Designing a minibinder against a catechol 2,3-dioxygenase-like lactoylglutathione lyase family enzyme

The chemical problem at this site is that greasy and charged surfaces lie side by side. The target, an Actinomycetes enzyme of the catechol 2,3-dioxygenase-like lactoylglutathione lyase family, presents strands bearing aromatic residues and methionines, among carboxylates and proline-rich loops. A binder has to cover the nonpolar parts while compensating any polar group that it takes out of water.

Target sequence: MKLMFLYQPVTDLEATVAFYRDELGLDESWREGKTTAAFRLPGTEIELMLDTPPDDGPEWRAGGFFAVDSVEAFVAEHPNITWVGEIIDVPGGKSATFQDPAGNTVHLMDQSAPEPTD

Starting binder sequence: MSKSFRDTKGRVHRFEIEDGVIYLELNGRLIARVPVTPENAYTSFNEAREAFVEAVDGDGTRLQRIRLQAHVVFLLDAYRQ

In silico complex, binder last:
Amino acid sequence: MKLMFLYQPVTDLEATVAFYRDELGLDESWREGKTTAAFRLPGTEIELMLDTPPDDGPEWRAGGFFAVDSVEAFVAEHPNITWVGEIIDVPGGKSATFQDPAGNTVHLMDQSAPEPTD
Amino acid sequence: MSKSFRDTKGRVHRFEIEDGVIYLELNGRLIARVPVTPENAYTSFNEAREAFVEAVDGDGTRLQRIRLQAHVVFLLDAYRQ
Repeated sequence: MKLMFLYQPVTDLEATVAFYRDELGLDESWREGKTTAAFRLPGTEIELMLDTPPDDGPEWRAGGFFAVDSVEAFVAEHPNITWVGEIIDVPGGKSATFQDPAGNTVHLMDQSAPEPTD
Repeated sequence: MSKSFRDTKGRVHRFEIEDGVIYLELNGRLIARVPVTPENAYTSFNEAREAFVEAVDGDGTRLQRIRLQAHVVFLLDAYRQ
């Protein structure tokens, strides 16, 4: 497992952006539309992603997104941990979420989808 | 090296590095060329990601935005070995 980024769902993106920018003094890295923003974290290349989940998409709780070679293999190797929902398809690969014994969510993602040929 | 994926709108994002330059394509059209070195790789890959965001004019889904961030991290790791 290799940490890719930290994920935090938000209900008011602009208020949360203002908090990290103005109160904590962090640098905004990028934005997409009115729903997603990312902040640089000093001392690492890992970014904090703030996201307004849509009604029709997966509803991820706060946690890290970790790269693995294969989500399906990882799930098969860990049948006795608490999996949240099913393995889902995402652009370019698969994702799965589990809970640690404290109930904290951990997200996995791979690049297992075949590359498009067009 | 190159990597590509299809987004949820069916658009094909393609990323290629050759001779110290990142080439970005959306549906086969070149949209950006970003210089890269090992020392500036993080900044260069994020600049490449922003070019994709601009090219889709905010017509991305949440899954596409999250996948683009993961794609940057996967490619940066592969580029640095």

The binder has 81 residues and meets the target mainly through its second helix, with further contacts from its first helix and first strand. All structures and binding effects here come from computation, not measurement. Each candidate is made from the best design so far and compared with it, and a swap carries forward only where noted.

1. With R62A, predicted affinity decreases. Binder Arg62, in the second helix, forms a salt bridge with target Asp51, hydrogen bonds to Tyr7 and the Pro58 backbone, and lies against Pro53, Pro54 and Trp60. Alanine has neither the reach nor the polar groups to do this, which probably explains why the candidate cannot be placed reliably on the target.

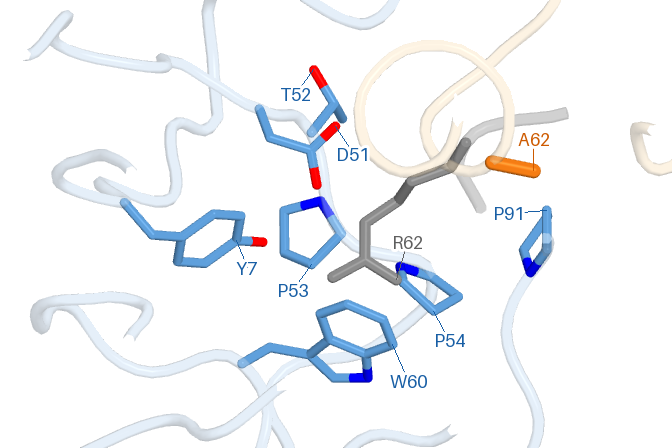
R62A near target Tyr7, Asp51 and Trp60, with the old side chain in gray, the new one in orange and target residues in blue. Only one of the repeated predictions is pictured each time, with dashes for its possible hydrogen bonds; some don't hold up in repeat predictions, and the text doesn't count them.

2. The R49F+D77Q candidate underperforms in silico. Binder Arg49, in the first helix, rests against target Trp30, while binder Asp77, in the second, pairs with target Lys2. Both swaps remove a charge, and glutamine cannot make that salt bridge. The new binding geometry is uncertain, however, and the loss cannot be assigned to either swap alone.

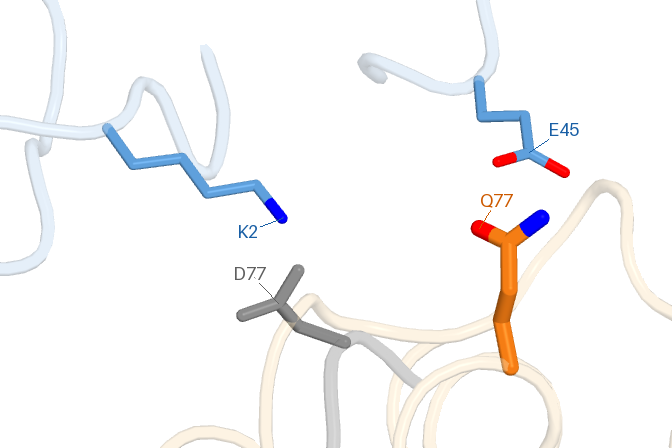
D77Q with target Lys2 and Glu45, the candidate overlaid on the earlier design's pose.

3. F74V is expected to give a weaker binder. From the second helix, the Phe74 ring touches target Met4, Ala67, Asp110 and Gln111. Valine is shorter and offers no polar group in exchange for the lost surface. That is a plausible cost, although there is no dependable model of this complex to check it against.

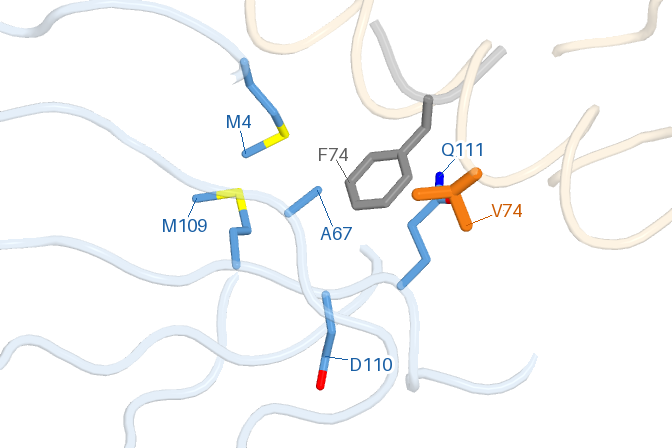
F74V superimposed on the earlier pose, beside target Met4, Ala67, Asp110 and Gln111.

4. Predicted affinity increases greatly with R67A, and the swap is kept. In the second helix, Arg67 hydrogen bonds to the backbone of target Pro91 and Asp110, whereas alanine simply sits against Pro91. New contacts appear elsewhere: binder Leu63 reaches target Val90, binder Arg65 pairs with target Asp51, and the binder's Ser4 backbone bonds to target Glu115. A likely reading is that the bulky arginine, despite its hydrogen bonds, keeps the surrounding interface from settling.

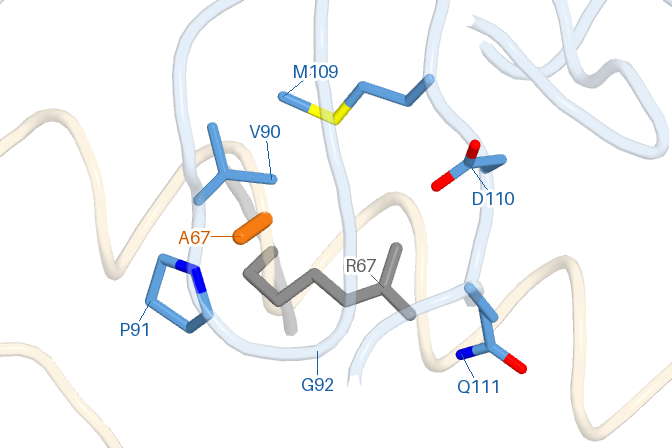
R67A beside target Val90, Pro91, Gly92 and Asp110.

5. F74P underperforms by a wide margin in silico. The ring that covers target Met4 and its neighbors is gone, and no convincing bound arrangement emerges. Proline also lacks the backbone NH that a helix uses for hydrogen bonding, so it may distort the binder's main contact helix.

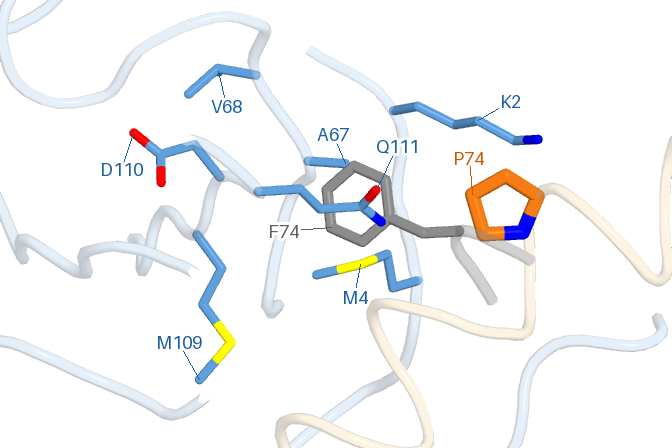
F74P with target Met4, Ala67, Asp110 and Gln111.

6. The F5R+A67I candidate is expected to be a much weaker binder. Binder Phe5, in the first strand, lies over target Pro91 and Gly92, and binder Ala67 meets the same proline. Arginine brings charge to this nonpolar contact, while isoleucine adds branched bulk. Either could be responsible, and the model leaves the new contacts unresolved.

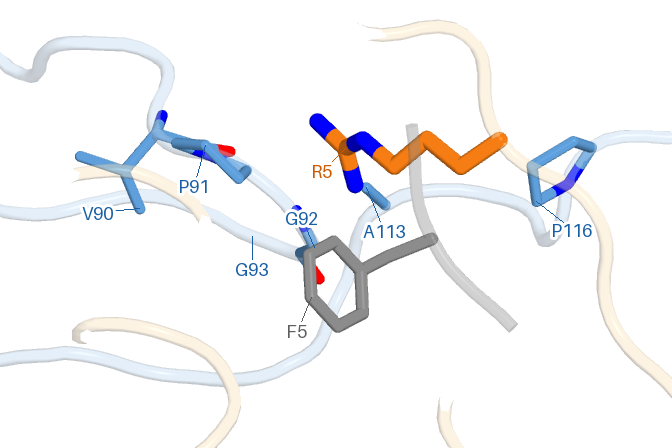
F5R overlaid on the earlier pose, near target Val90, Pro91 and Gly92.

7. R49A lowers predicted affinity. Arginine's long side chain stretches from the first helix to target Trp30, while alanine makes no lasting contact. Binder Tyr42 gains a hydrogen bond to the target's Glu45 backbone, but binder Arg65 loses its salt bridge to Asp51 and binder Ser4 its backbone bond to Glu115. Covering the tryptophan may therefore help to position other parts of the binder.

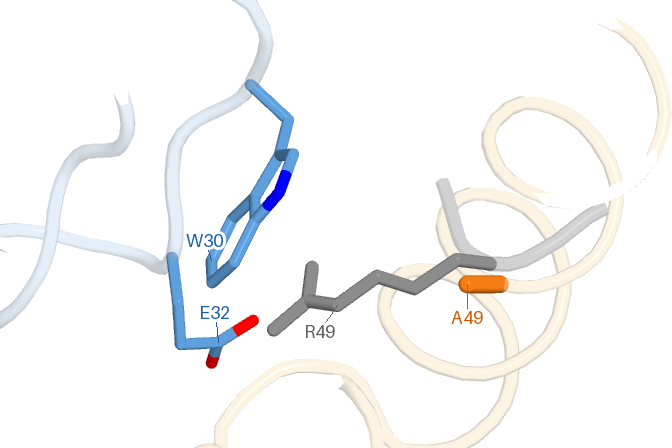
R49A next to target Trp30 and Glu32.

8. With V53D, predicted affinity decreases sharply. Binder Val53, in the first helix, touches target Glu32. Aspartate keeps that contact but puts one negative charge beside another, and the binder's Ser4 backbone bond to target Glu115 disappears. Repulsion is the likely cause: a neutral side chain can sit against a carboxylate where another acid pays a penalty.

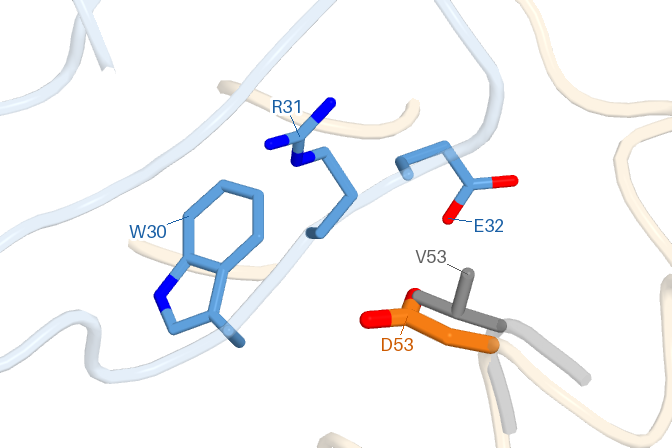
V53D with target Trp30, Arg31 and Glu32.

9. H71E underperforms in silico. Binder His71, in the second helix, hydrogen bonds to target Gln111 and the Pro91 backbone, and fits against both residues and Gly92. Glutamate retains only the bond to Gln111, and binder Leu63 also loses touch with Pro91. This makes chemical sense, since a carboxylate cannot donate a hydrogen bond to a backbone carbonyl and has no ring to lay against the loop.

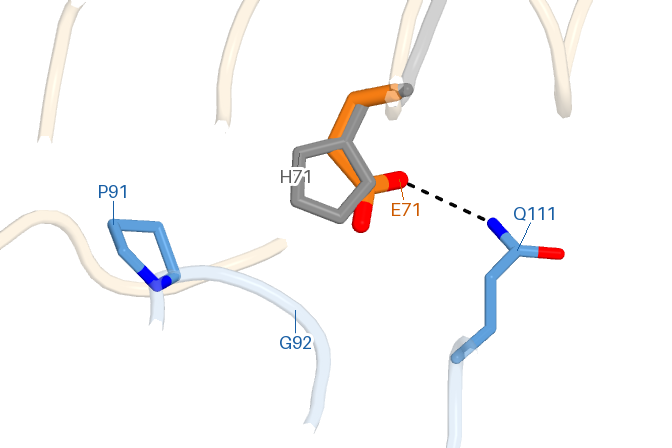
H71E beside target Pro91, Gly92 and Gln111.

10. The L76R candidate is expected to be a stronger binder and becomes the best design so far. Leu76, in the second helix, only grazes target Glu45, whereas arginine forms a salt bridge with it. Binder Tyr42 also gains contact with target Arg40, and binder Asn46 bonds to target Ser29. The benefit probably comes from turning a marginal nonpolar contact into a complementary charge pair.

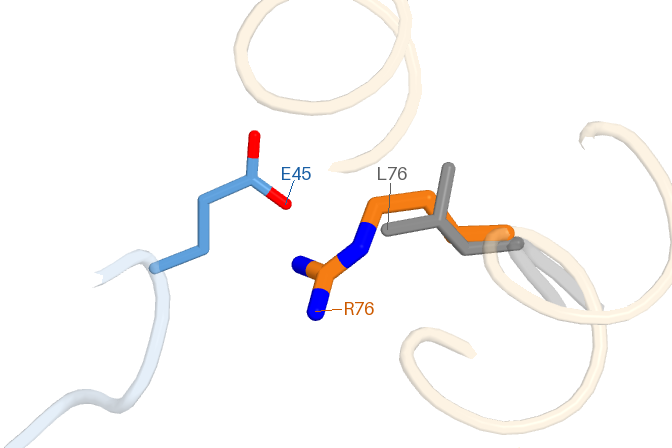
L76R and target Glu45.

11. Predicted affinity decreases steeply with L63F. Binder Leu63, early in the second helix, nestles among target Trp60, Val90 and Pro91, with its backbone bonded to Asp56. With phenylalanine, the binder adopts a different pose in which this residue has no consistent partner. The ring is hydrophobic too, but seems too large or too rigid for the space.

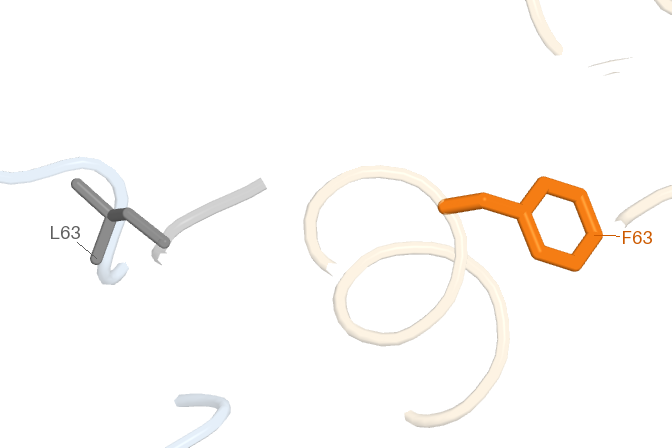
L63F, with the old binder superimposed on the new pose.

12. L63K is expected to make a far weaker binder. Lysine puts a charge where leucine meets the nonpolar faces of target Trp60, Val90 and Pro91, and the model finds no trustworthy placement. Taken with the phenylalanine result, this suggests that the position needs both a nonpolar side chain and a suitable shape.

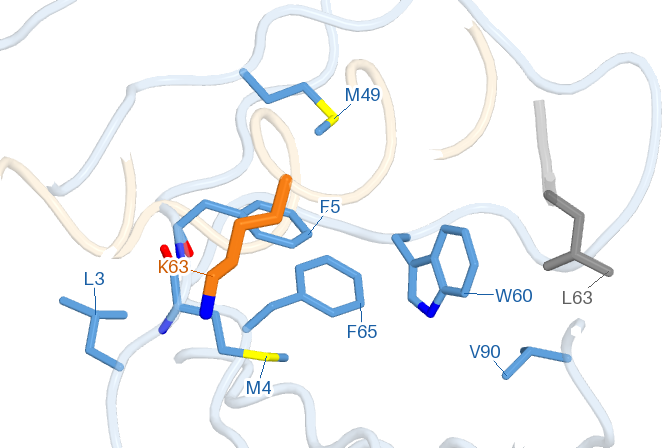
L63K overlaid on the earlier pose, with target residues including Trp60, Phe65 and Val90.

13. F74T outperforms the best design so far in silico and is carried forward. Of the ring's target partners, Met4, Ala67, Asp110 and Gln111, threonine keeps only Gln111, while binder Arg62 gains contact with target Pro53. Valine is similar in size but underperforms, so threonine's hydroxyl may be what suits this partly polar spot. The comparison is imperfect, because the valine candidate still has Arg67 and Leu76.

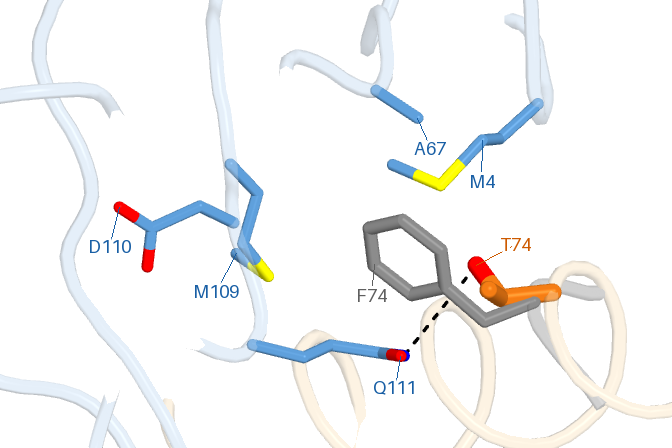
F74T near target Met4, Ala67, Asp110 and Gln111.

14. With D7E, predicted affinity decreases greatly. Binder Asp7, in the first strand, makes only glancing contact with target Pro91, and the same is true of glutamate. Binder His71 does lose its close fit against target Gly92 and Gln111, which hints at an indirect effect, but the contacts do not explain so large a drop.

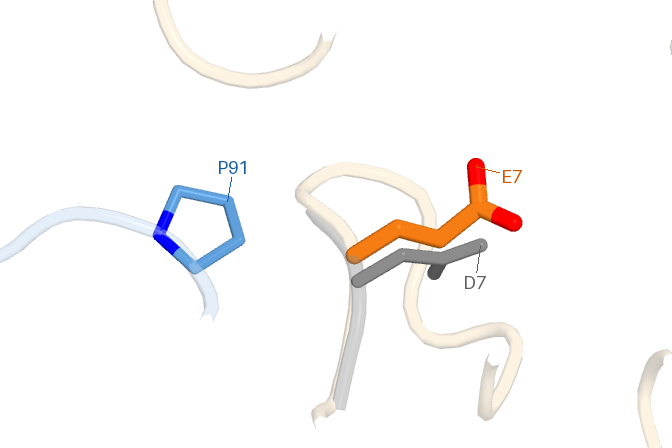
D7E beside target Pro91.

15. I66A underperforms heavily in silico. From the second helix, Ile66 fits into a hydrophobic patch made of target Phe5, Tyr7, Met49, Trp60 and Phe65. Alanine's methyl group would leave much of that space empty, a likely reason that the candidate has no well-defined binding mode.

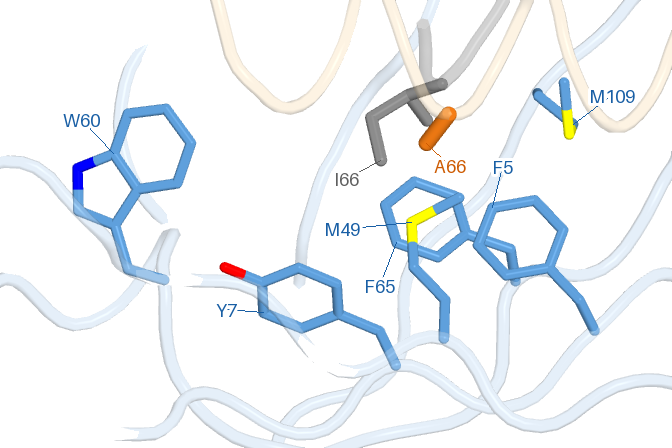
I66A among target Phe5, Tyr7, Met49, Trp60 and Phe65.

16. The H71Q candidate is expected to be a much weaker binder. Binder His71 links the target's Pro91 backbone with Gln111 and lies against Gly92, while the glutamine complex is too uncertain to interpret. Glutamine can both donate and accept hydrogen bonds, so that ability alone appears insufficient. As with glutamate, the missing feature may be the shape of the histidine ring.

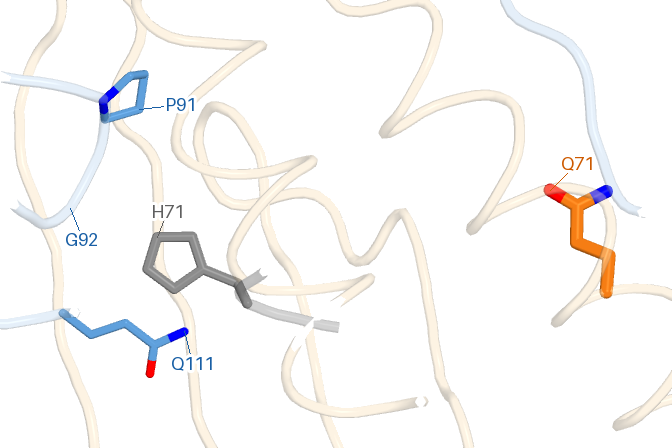
H71Q superimposed on the earlier pose, with target Pro91, Gly92 and Gln111.

17. Predicted affinity increases with E25Y+T43E, and both swaps are kept. Neither original residue has a stable target contact. Glu43, in the binder's first helix, now forms a salt bridge with target Arg40, while Tyr25, in its third strand, brushes target Asp118. Binder Val12 and Arg14 also engage Asp118, the latter through a salt bridge, although binder Phe5 and Ala70 lose contact with target Gly92 and Met109, respectively. The new charge pairs plausibly outweigh those losses, but neither swap can be credited alone.

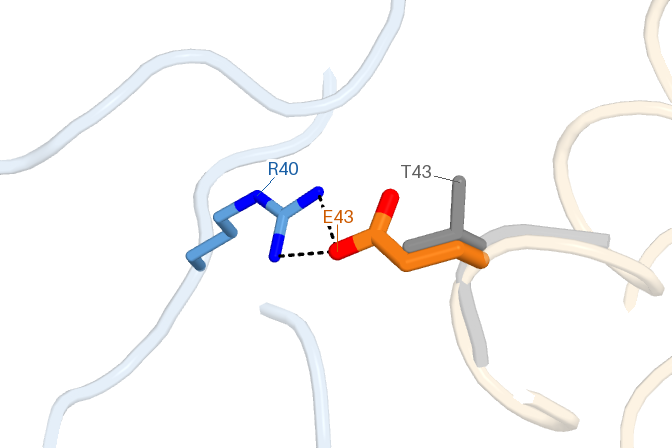
T43E and target Arg40.

The best design overall carries E25Y+T43E+R67A+F74T+L76R and is expected to be a much stronger binder than the start. Its interface is modelled with confidence, and in it binder Thr74 touches target Met4 and hydrogen bonds to Gln111, consistent with a role for the hydroxyl.

Final binder sequence: MSKSFRDTKGRVHRFEIEDGVIYLYLNGRLIARVPVTPENAYESFNEAREAFVEAVDGDGTRLQRIALQAHVVTLRDAYRQ

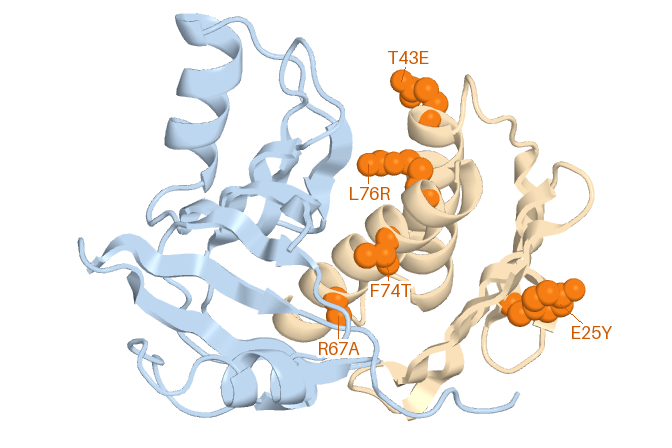
The whole final complex, with the target in pale blue, the binder in pale orange and side chains that differ from the start as orange spheres.

So what does this target want? The predictions favor a helix with closely fitted aliphatic side chains at its center: binder Ile66 in the aromatic and methionine patch, and Leu63 against target Trp60. Facing target Pro91 and Gln111, they favor a small alanine at binder position 67, histidine at 71 and a compact, polar threonine at 74.

Around that center, the predictions favor charges matched to local partners. Binder Arg62 pairs with target Asp51, Arg76 pairs with target Glu45, and Arg49 covers target Trp30 while pairing with Glu32 in the final model. Binder Glu43 and Asp77 meet target Arg40 and Lys2, though the evidence for these acids comes only from paired swaps.

The changes to avoid, by the same predictions, are trimming binder positions 49, 62 or 66 to alanine, putting phenylalanine or lysine at 63, restoring the bulky arginine at 67, replacing His71 with glutamate or glutamine, placing proline at 74, and setting an acid at 53 beside target Glu32. Binder Asp7 is also best retained, since even the conservative change to glutamate carries a large predicted cost.